# Swapping side chains in a nanobody against a KTSC domain protein

The target is a KTSC domain-containing protein from Winslowiella.

Target sequence: MKRRSVNSSKIHTVAYDMENKLLEIEFQQRDIYRYQQVPLTVFHLLMAAESKGQFFAENIRHHYPANRIG

Starting nanobody, numbered sequentially rather than by an antibody scheme: QVQLQESGGGTVQPGGSLKLSCSAAPERTLRLNLMGWFRQAPGQEREFVAGINWRDGRTYYADSVKGRFTISRDNAMNAVYLQMNSVKAEDTAVYYCAADFYASGRSRGPIAEYWGQGTQVTVSS

Co-folded model of the target and the binder:
């Protein structure tokens, strides 16, 4: 799983595991959440979004099973 | 359950224009989540080009195509179109349509991801 830094006021890094459909988001506060069952298309739209924080809040936060891992 | 039908590929000169189309034929109970375009050149990984969130209609573009390509949709036809303008040699690739559907016809629950067979775009002088 390759972690990428992003330009966002809310999100620090993003990582995606295509085989297991796992999305990890590290927030600027450095807490890390893992989201399950995230399609490749959703990951790419997140990375392409002008506001990644807004995309996350509207399309990811409450749409996939999640747990804190860090 | 879902068939994606791509068309519109071909040869185009640098600086020219081309329009790609893709339509999906899902079962009535499926709800479209996202639809968009990826591309793959020989020896390279498949890369995102443009997409539409079907819920809110917002569009998304890879940095390499912003200002040159426009994605649009026809809600009734479950179709997306990619208008390619000011094309460059680096746009040469097989273009794949992709679509996500919710299995239950609701905007939540399991999502199935489908891909088309691809359509070739060649930019050559």
């Amino acid at each position: 799983m390759k972690r990428r830094s992003v330009n966002s006021s809310k999100i620090h890094t993003v990582a995606y595991d295509m085989e297991n459909k796992l999305l990890e988001i590290e927030f600027q506060q450095r807490d890390i959440y893992r989201y399950q069952q995230v399609p490749l298309t959703v990951f790419h739209l997140l990375m392409a979004a002008e506001s990644k924080g807004q995309f996350f809040a509207e399309n990811i936060r409450h749409h996939y099973p999640a747990n804190r891992i860090g | 359950q879902v068939q994606l039908q791509e068309s519109g590929g071909g040869t185009v000169q640098p600086g020219g224009s081309l329009k790609l189309s893709c339509s999906a034929a899902p079962e009535r109970t499926l709800r479209l989540n996202l639809m968009g375009w990826f591309r793959q050149a020989p020896g390279q990984e498949r890369e995102f080009v443009a997409g539409i969130n079907w819920r809110d209609g917002r569009t998304y573009y890879a940095d390499s195509v912003k200002g040159r390509f426009t994605i649009s949709r026809d809600n009734a036809m479950n179709a997306v179109y990619l208008q390619m303008n000011s094309v460059k040699a680096e746009d040469t690739a097989v273009y794949y349509c992709a679509a996500d559907f919710y299995a239950s016809g609701r905007s939540r629950g399991p999502i199935a991801e489908y891909w088309g067979q691809g359509t070739q775009v060649t930019v050559s002088s």

All structures and outcomes here are computed predictions, and none has been measured in the lab.

## L34M

L34M, in CDR1, is predicted to stabilize the complex greatly, and this variant becomes the parent sequence. The original leucine rests against the target's helical residues Thr41, Val42 and Leu45. Methionine gives up Thr41, keeps the other two and reaches target Phe55 and Asn59. A flexible, nonpolar chain may settle more comfortably into this largely hydrophobic patch, though the new contacts need not be the cause.

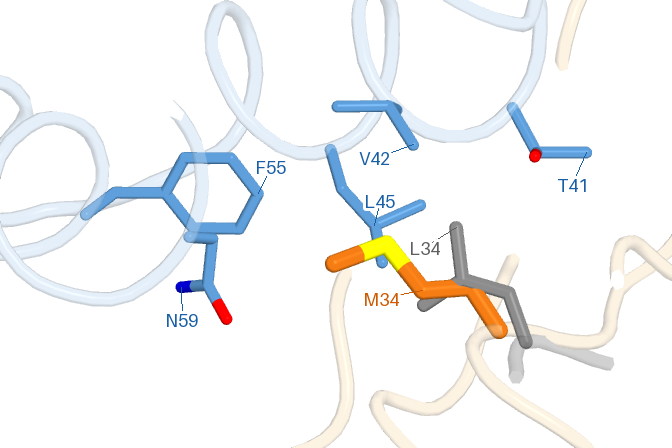
L34M with the old side chain in gray, the new one in orange, and target Thr41, Val42, Leu45, Phe55 and Asn59 in blue. Here and below, any dashes link polar atoms that lie close in one sampled model; the discussion ignores those that don't recur across predictions.

## D100Y

D100Y, in CDR3, is predicted to be severely damaging, so the parent stays. The binder's Asp100 lies against target Pro39 and hydrogen-bonds to target Thr41. With tyrosine, the complex cannot be modelled reliably, perhaps because the ring needs more room than the site offers.

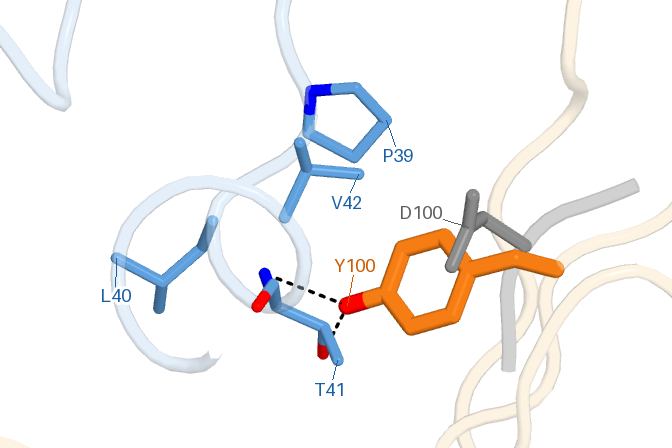
D100Y beside target Pro39, Leu40, Thr41 and Val42.

## R108K

R108K is predicted to be tolerated, with no clear gain, and is not kept. This CDR3 arginine only grazes target His63, and lysine makes no lasting contact, so there seems little to win or lose.

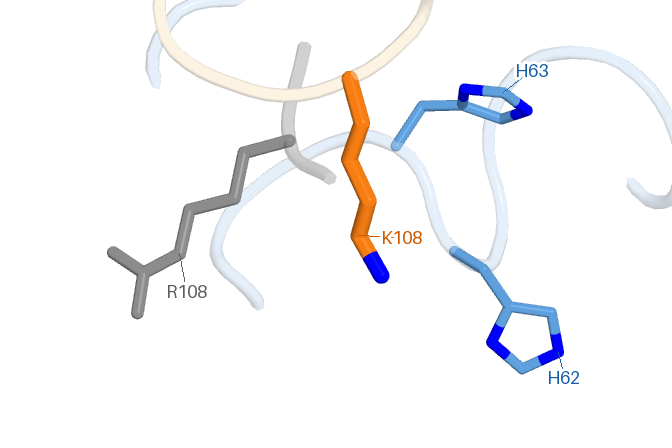
R108K near target His62 and His63.

## A98D and G109R

Together, A98D and G109R perform about like the parent in silico, and neither is carried forward. At the base of CDR3, Asp98 turns alanine's faint contact with target Thr41 into a hydrogen bond. The binder's Glu113 also gains a bond to that threonine, while its Asp100 loses one, so the changes may cancel. Further along the loop, Gly109 brushes target His63, and its replacement merely brushes target Gln37.

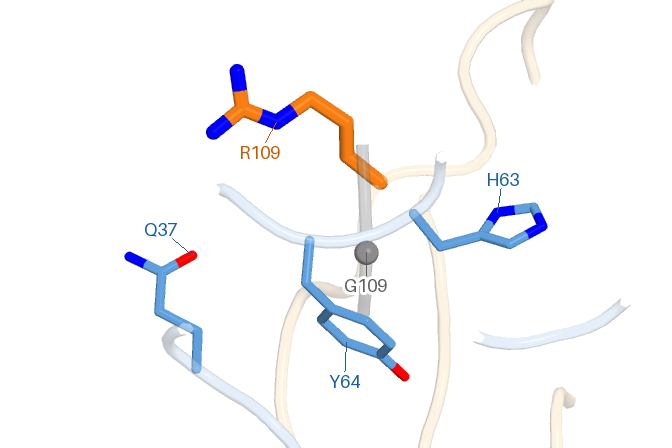
G109R with target Gln37, His63 and Tyr64.

## D100Q

D100Q underperforms in silico and is dropped. Glutamine stays against target Pro39 but lacks aspartate's hydrogen bond to target Thr41. The binder's Glu113 picks up a bond to Thr41 and loses its salt bridge with target Lys21. Since the previous variant shed the Asp100 bond without penalty, glutamine's extra length may be the greater problem.

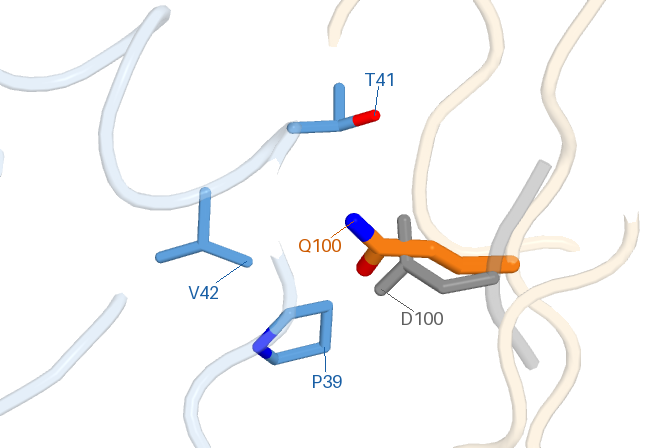
D100Q next to target Pro39, Thr41 and Val42.

## N33D

The predicted effect of N33D is neutral, and the parent is unchanged. This CDR1 asparagine skims target Val42 and Tyr64, and aspartate skims only Tyr64. The position seems peripheral enough to accept a charge.

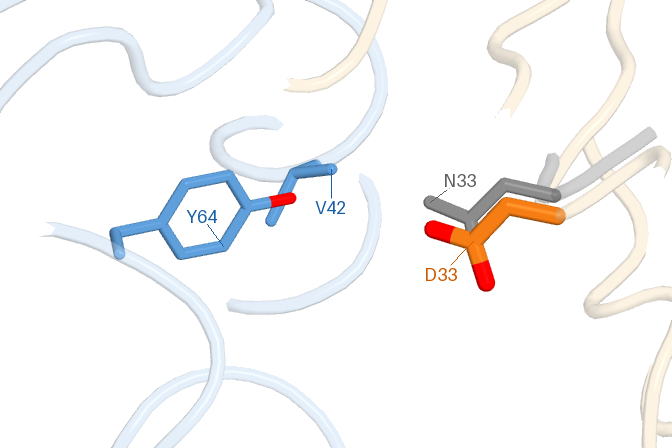
N33D alongside target Val42 and Tyr64.

## Y60W and Y102Q

Combining Y60W and Y102Q is predicted to destabilize the complex sharply, and both are discarded. In the parent, CDR2's Tyr60 covers target Leu45, Ala48, Ala49 and Phe55, while CDR3's Tyr102 just reaches target His63. The variant has no dependable modelled position on the target. Enlarging the well-seated ring at 60 is the more obvious suspect, but the two swaps cannot be separated.

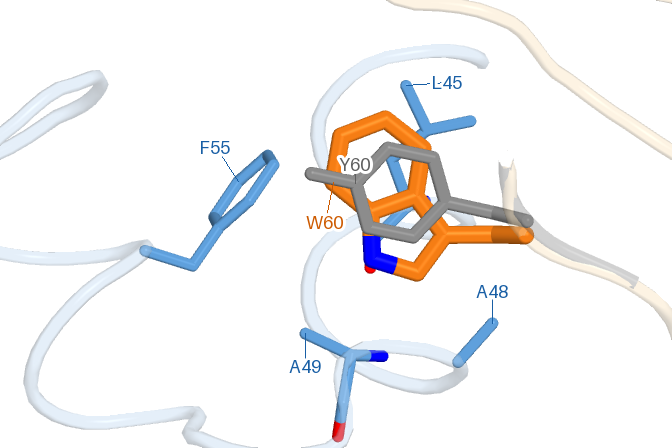
Y60W, with the variant overlaid on the parent's pose, near target Leu45, Ala48, Ala49 and Phe55.

## M34W

M34W underperforms badly in silico, so methionine remains. Tryptophan touches target Thr41 and Leu45 but loses methionine's contacts with Val42, Phe55 and Asn59. The binder's Glu113 also comes away from target Pro39. The rigid double ring is probably too bulky to nestle here, hydrophobic though it is.

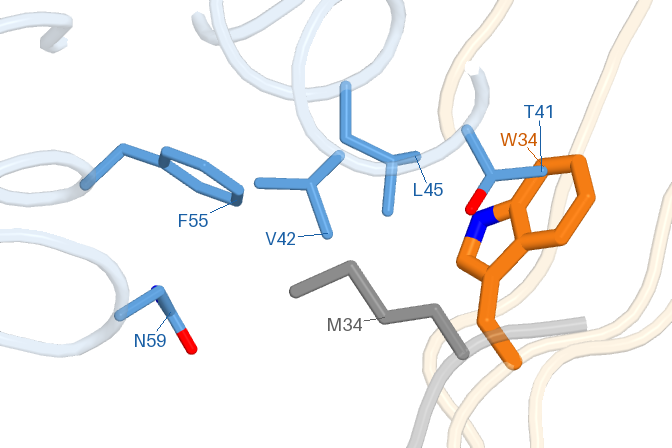
M34W among target Thr41, Val42, Leu45, Phe55 and Asn59.

## R58K and R108K

R58K with R108K is predicted to be tolerated but brings no advantage, and the parent stands. In CDR2, Arg58 forms a salt bridge with target Glu58, whereas lysine only flanks target Gln54 and Glu58. Lys108 now leans on target His62, in place of arginine's slight contact with His63. As R108K alone was neutral, this salt bridge appears dispensable.

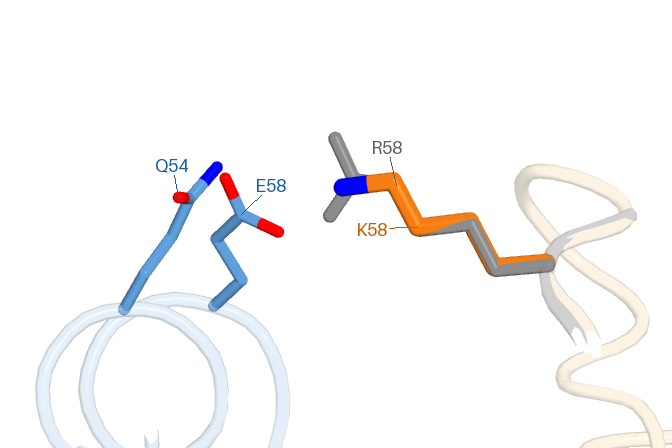
R58K facing target Gln54 and Glu58.

## M34I

M34I roughly matches the parent in silico and does not replace it. Isoleucine meets target Thr41, Val42 and Leu45, giving up Phe55 and Asn59, and the binder's Glu113 loses its bond to the backbone of target Thr41. Isoleucine thus touches the same residues as the starting leucine yet fares like methionine, which the contacts do not explain. Reaching Phe55 is apparently optional.

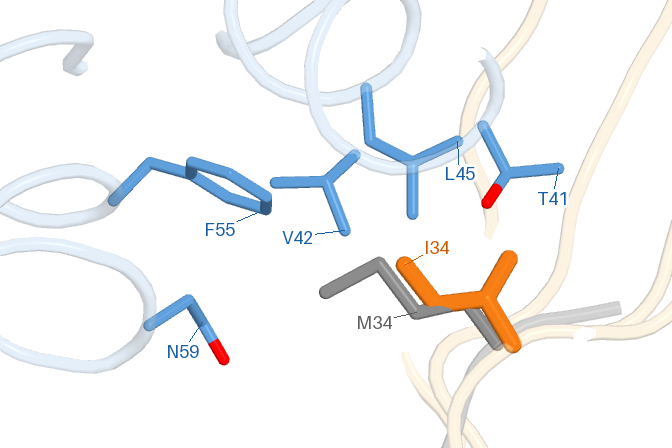
M34I with target Thr41, Val42, Leu45, Phe55 and Asn59.

## N53E and I111P

The pairing of N53E and I111P is predicted to be advantageous, and both enter the parent sequence. In CDR3, Ile111 had no steady contact in the preceding parent, while proline sits against target Pro39 and Tyr64, and the binder's neighboring Pro110 now meets target Pro65. Proline restricts the backbone and may hold the loop against these rings.

The CDR2 swap looks less favorable: Asn53's hydrogen bond to target Asn59 disappears, and Glu53 lies near the like-charged target Glu58. Elsewhere, a hydrogen bond to target Thr41 passes from the binder's Asp100 to its Glu113, which loses its salt bridge with target Lys21. The loop contacts could account for the gain, but neither swap is tested alone.

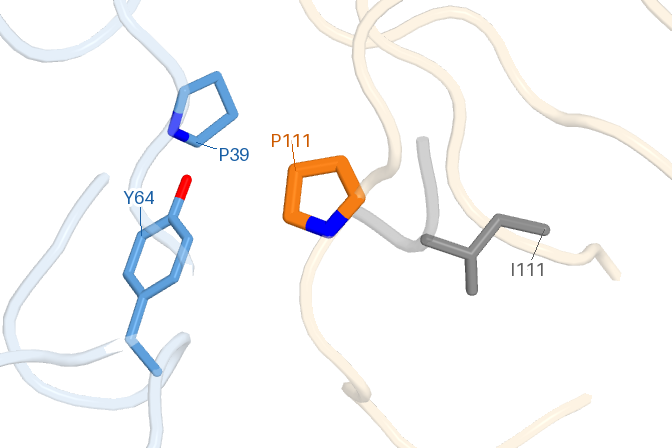
I111P beside target Pro39 and Tyr64.

## Y60D and P110W

Y60D plus P110W is predicted to be highly damaging, and neither is retained. In the parent, the binder's Tyr60 covers the patch around target Leu45 and Phe55, and its Pro110 lies against target Gln37, Tyr64 and Pro65. The variant docks differently. Asp60 forms a salt bridge with target Lys21, touches Pro39 and bonds to the Leu40 backbone, while Trp110 meets target Arg4 and Met47. These contacts belong to another pose and evidently do not make up for those lost.

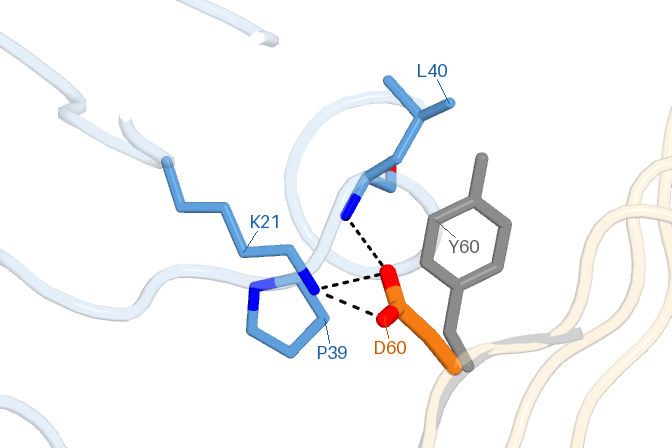
Y60D, with the parent overlaid on the new pose, near target Lys21, Pro39 and Leu40.

## D100V

D100V outperforms the parent in silico and takes its place. The binder's Asp100 had already lost its hydrogen bond to target Thr41, leaving a charged group against nonpolar target Pro39. Valine keeps that contact with a compact, uncharged side chain. This probably suits the spot, and fits the poor results for the longer glutamine and tyrosine.

Other binder residues adjust too. Met34 trades target Phe55 for Thr41, Glu53 gains a hydrogen bond to target Asn59, and Pro111 reaches target His63.

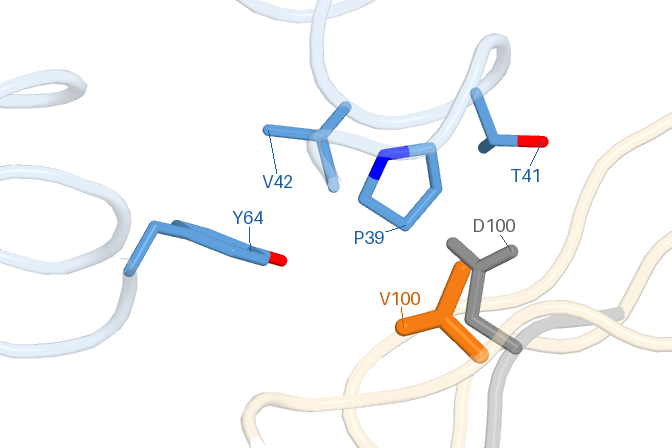
D100V with target Pro39, Thr41, Val42 and Tyr64.

## N33F

N33F is predicted to make little difference and is not adopted. Asparagine here lightly touches target Asn59 and Tyr64, while phenylalanine makes fuller contact with Asn59 and His63. The binder's Pro111 gains a backbone hydrogen bond with target Tyr64, and its Met34 shifts from target Thr41 back to Phe55, but its Arg55 loses a salt bridge with target Glu58. Gains and losses may simply balance.

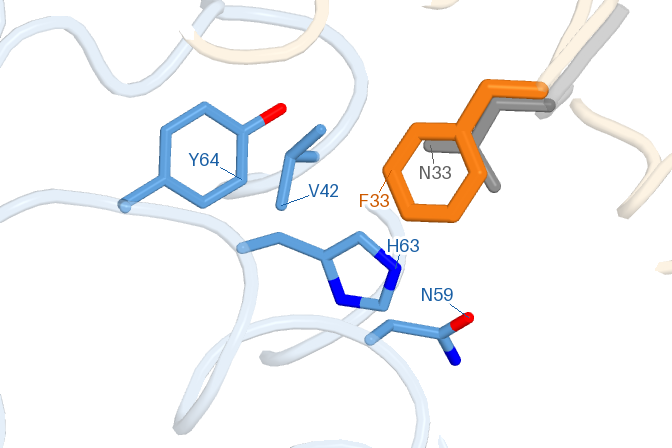
N33F near target Val42, Asn59, His63 and Tyr64.

## G51Y and P111T

G51Y together with P111T is predicted to destabilize the complex severely, leaving the parent in place. CDR2's Gly51 sits at the edge of contact with target Leu45, and the binder's Pro111 rests on target His63 and Tyr64. The variant yields no trustworthy docked structure. Tyrosine could crowd a space that glycine leaves open, threonine could loosen CDR3, or both.

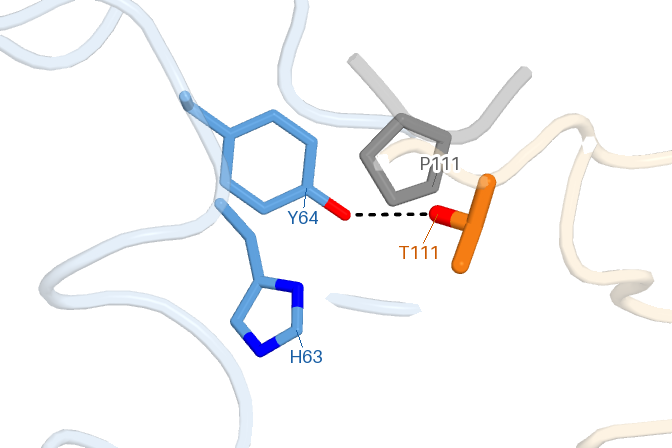
P111T beside target His63 and Tyr64.

## G51A and Y60D

The variant with G51A and Y60D underperforms by a wide margin in silico and is set aside. Ala51 makes firmer contact with target Leu45 than glycine did, but Asp60 keeps only Ala48 from tyrosine's patch. The binder's Phe48 loses target Leu45, and its Glu53 moves away from target Glu58 and Asn59, although its Met34 regains target Phe55. Putting a short, charged group on a hydrophobic surface is a plausible cause, though alanine may share the blame.

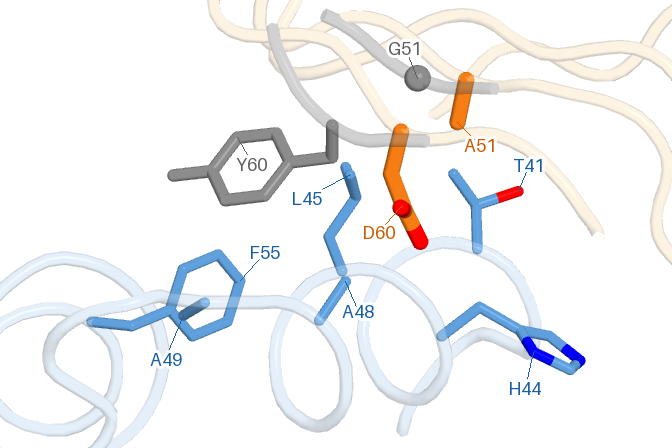
G51A and Y60D with target Thr41, His44, Leu45, Ala48, Ala49 and Phe55.

## M34F and G51W

M34F with G51W is predicted to be very damaging, and the parent is kept. The binder's Met34 contacts target Thr41, Val42 and Leu45, and its Gly51 borders that same leucine. With both rings added, no convincing pose emerges. Crowding around Leu45 would fit the earlier M34W result, but neither swap can be singled out.

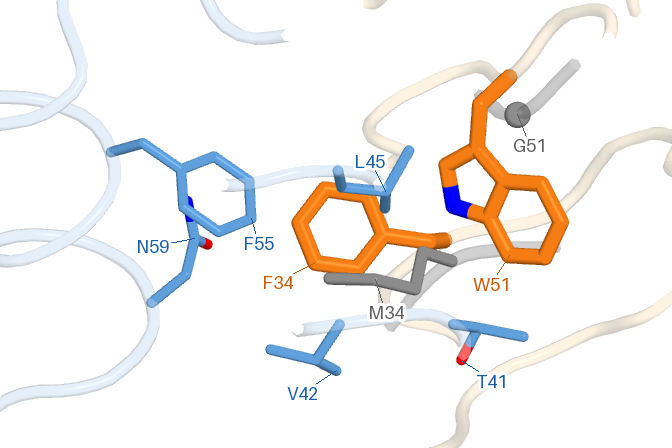
M34F and G51W around target Thr41, Val42, Leu45, Phe55 and Asn59.

## What this target wants from a binder

The best design carries L34M, N53E, D100V and I111P. It far outperforms the starting nanobody in silico, and its interface is predicted with confidence.

Final sequence: QVQLQESGGGTVQPGGSLKLSCSAAPERTLRLNMMGWFRQAPGQEREFVAGIEWRDGRTYYADSVKGRFTISRDNAMNAVYLQMNSVKAEDTAVYYCAAVFYASGRSRGPPAEYWGQGTQVTVSS

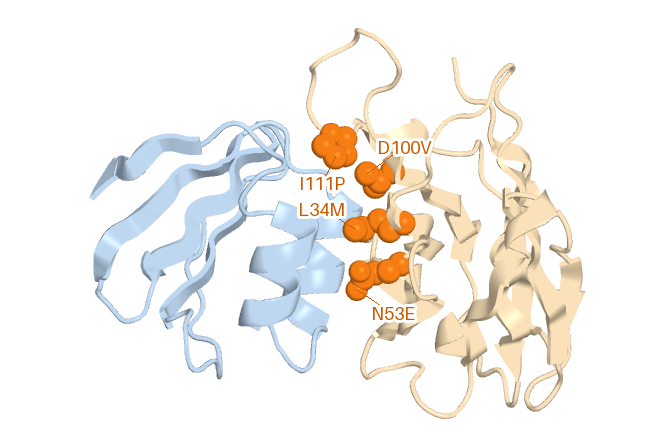
The final complex, with the target in pale blue, the binder in pale orange and the side chains that differ from the start as orange spheres.

The predictions favor close nonpolar coverage of the target's helical surface around Thr41, Val42, Leu45 and Phe55. That means methionine or isoleucine at binder position 34, tyrosine at 60 and glycine at 51, although the last two were only changed alongside other swaps. Framework residues Phe38, Phe48 and Trp115, never varied, add contacts across target Leu40, Thr41, His44 and Leu45.

In CDR3, the models prefer a compact, nonpolar valine at 100 against target Pro39. The best design also sets prolines at 110 and 111 against the target's His63 to Pro65 loop, and uses Glu113 to hydrogen-bond with target Leu40 and Thr41. In CDR2, Glu53 bonds to target Asn59 and Arg55 pairs with target Glu58, though the value of neither is isolated.

Binder positions 33, 58 and 108 accept the swaps tried without predicted benefit. The predictions argue against large rings at 34 and 51, longer side chains at 100, and replacing Tyr60.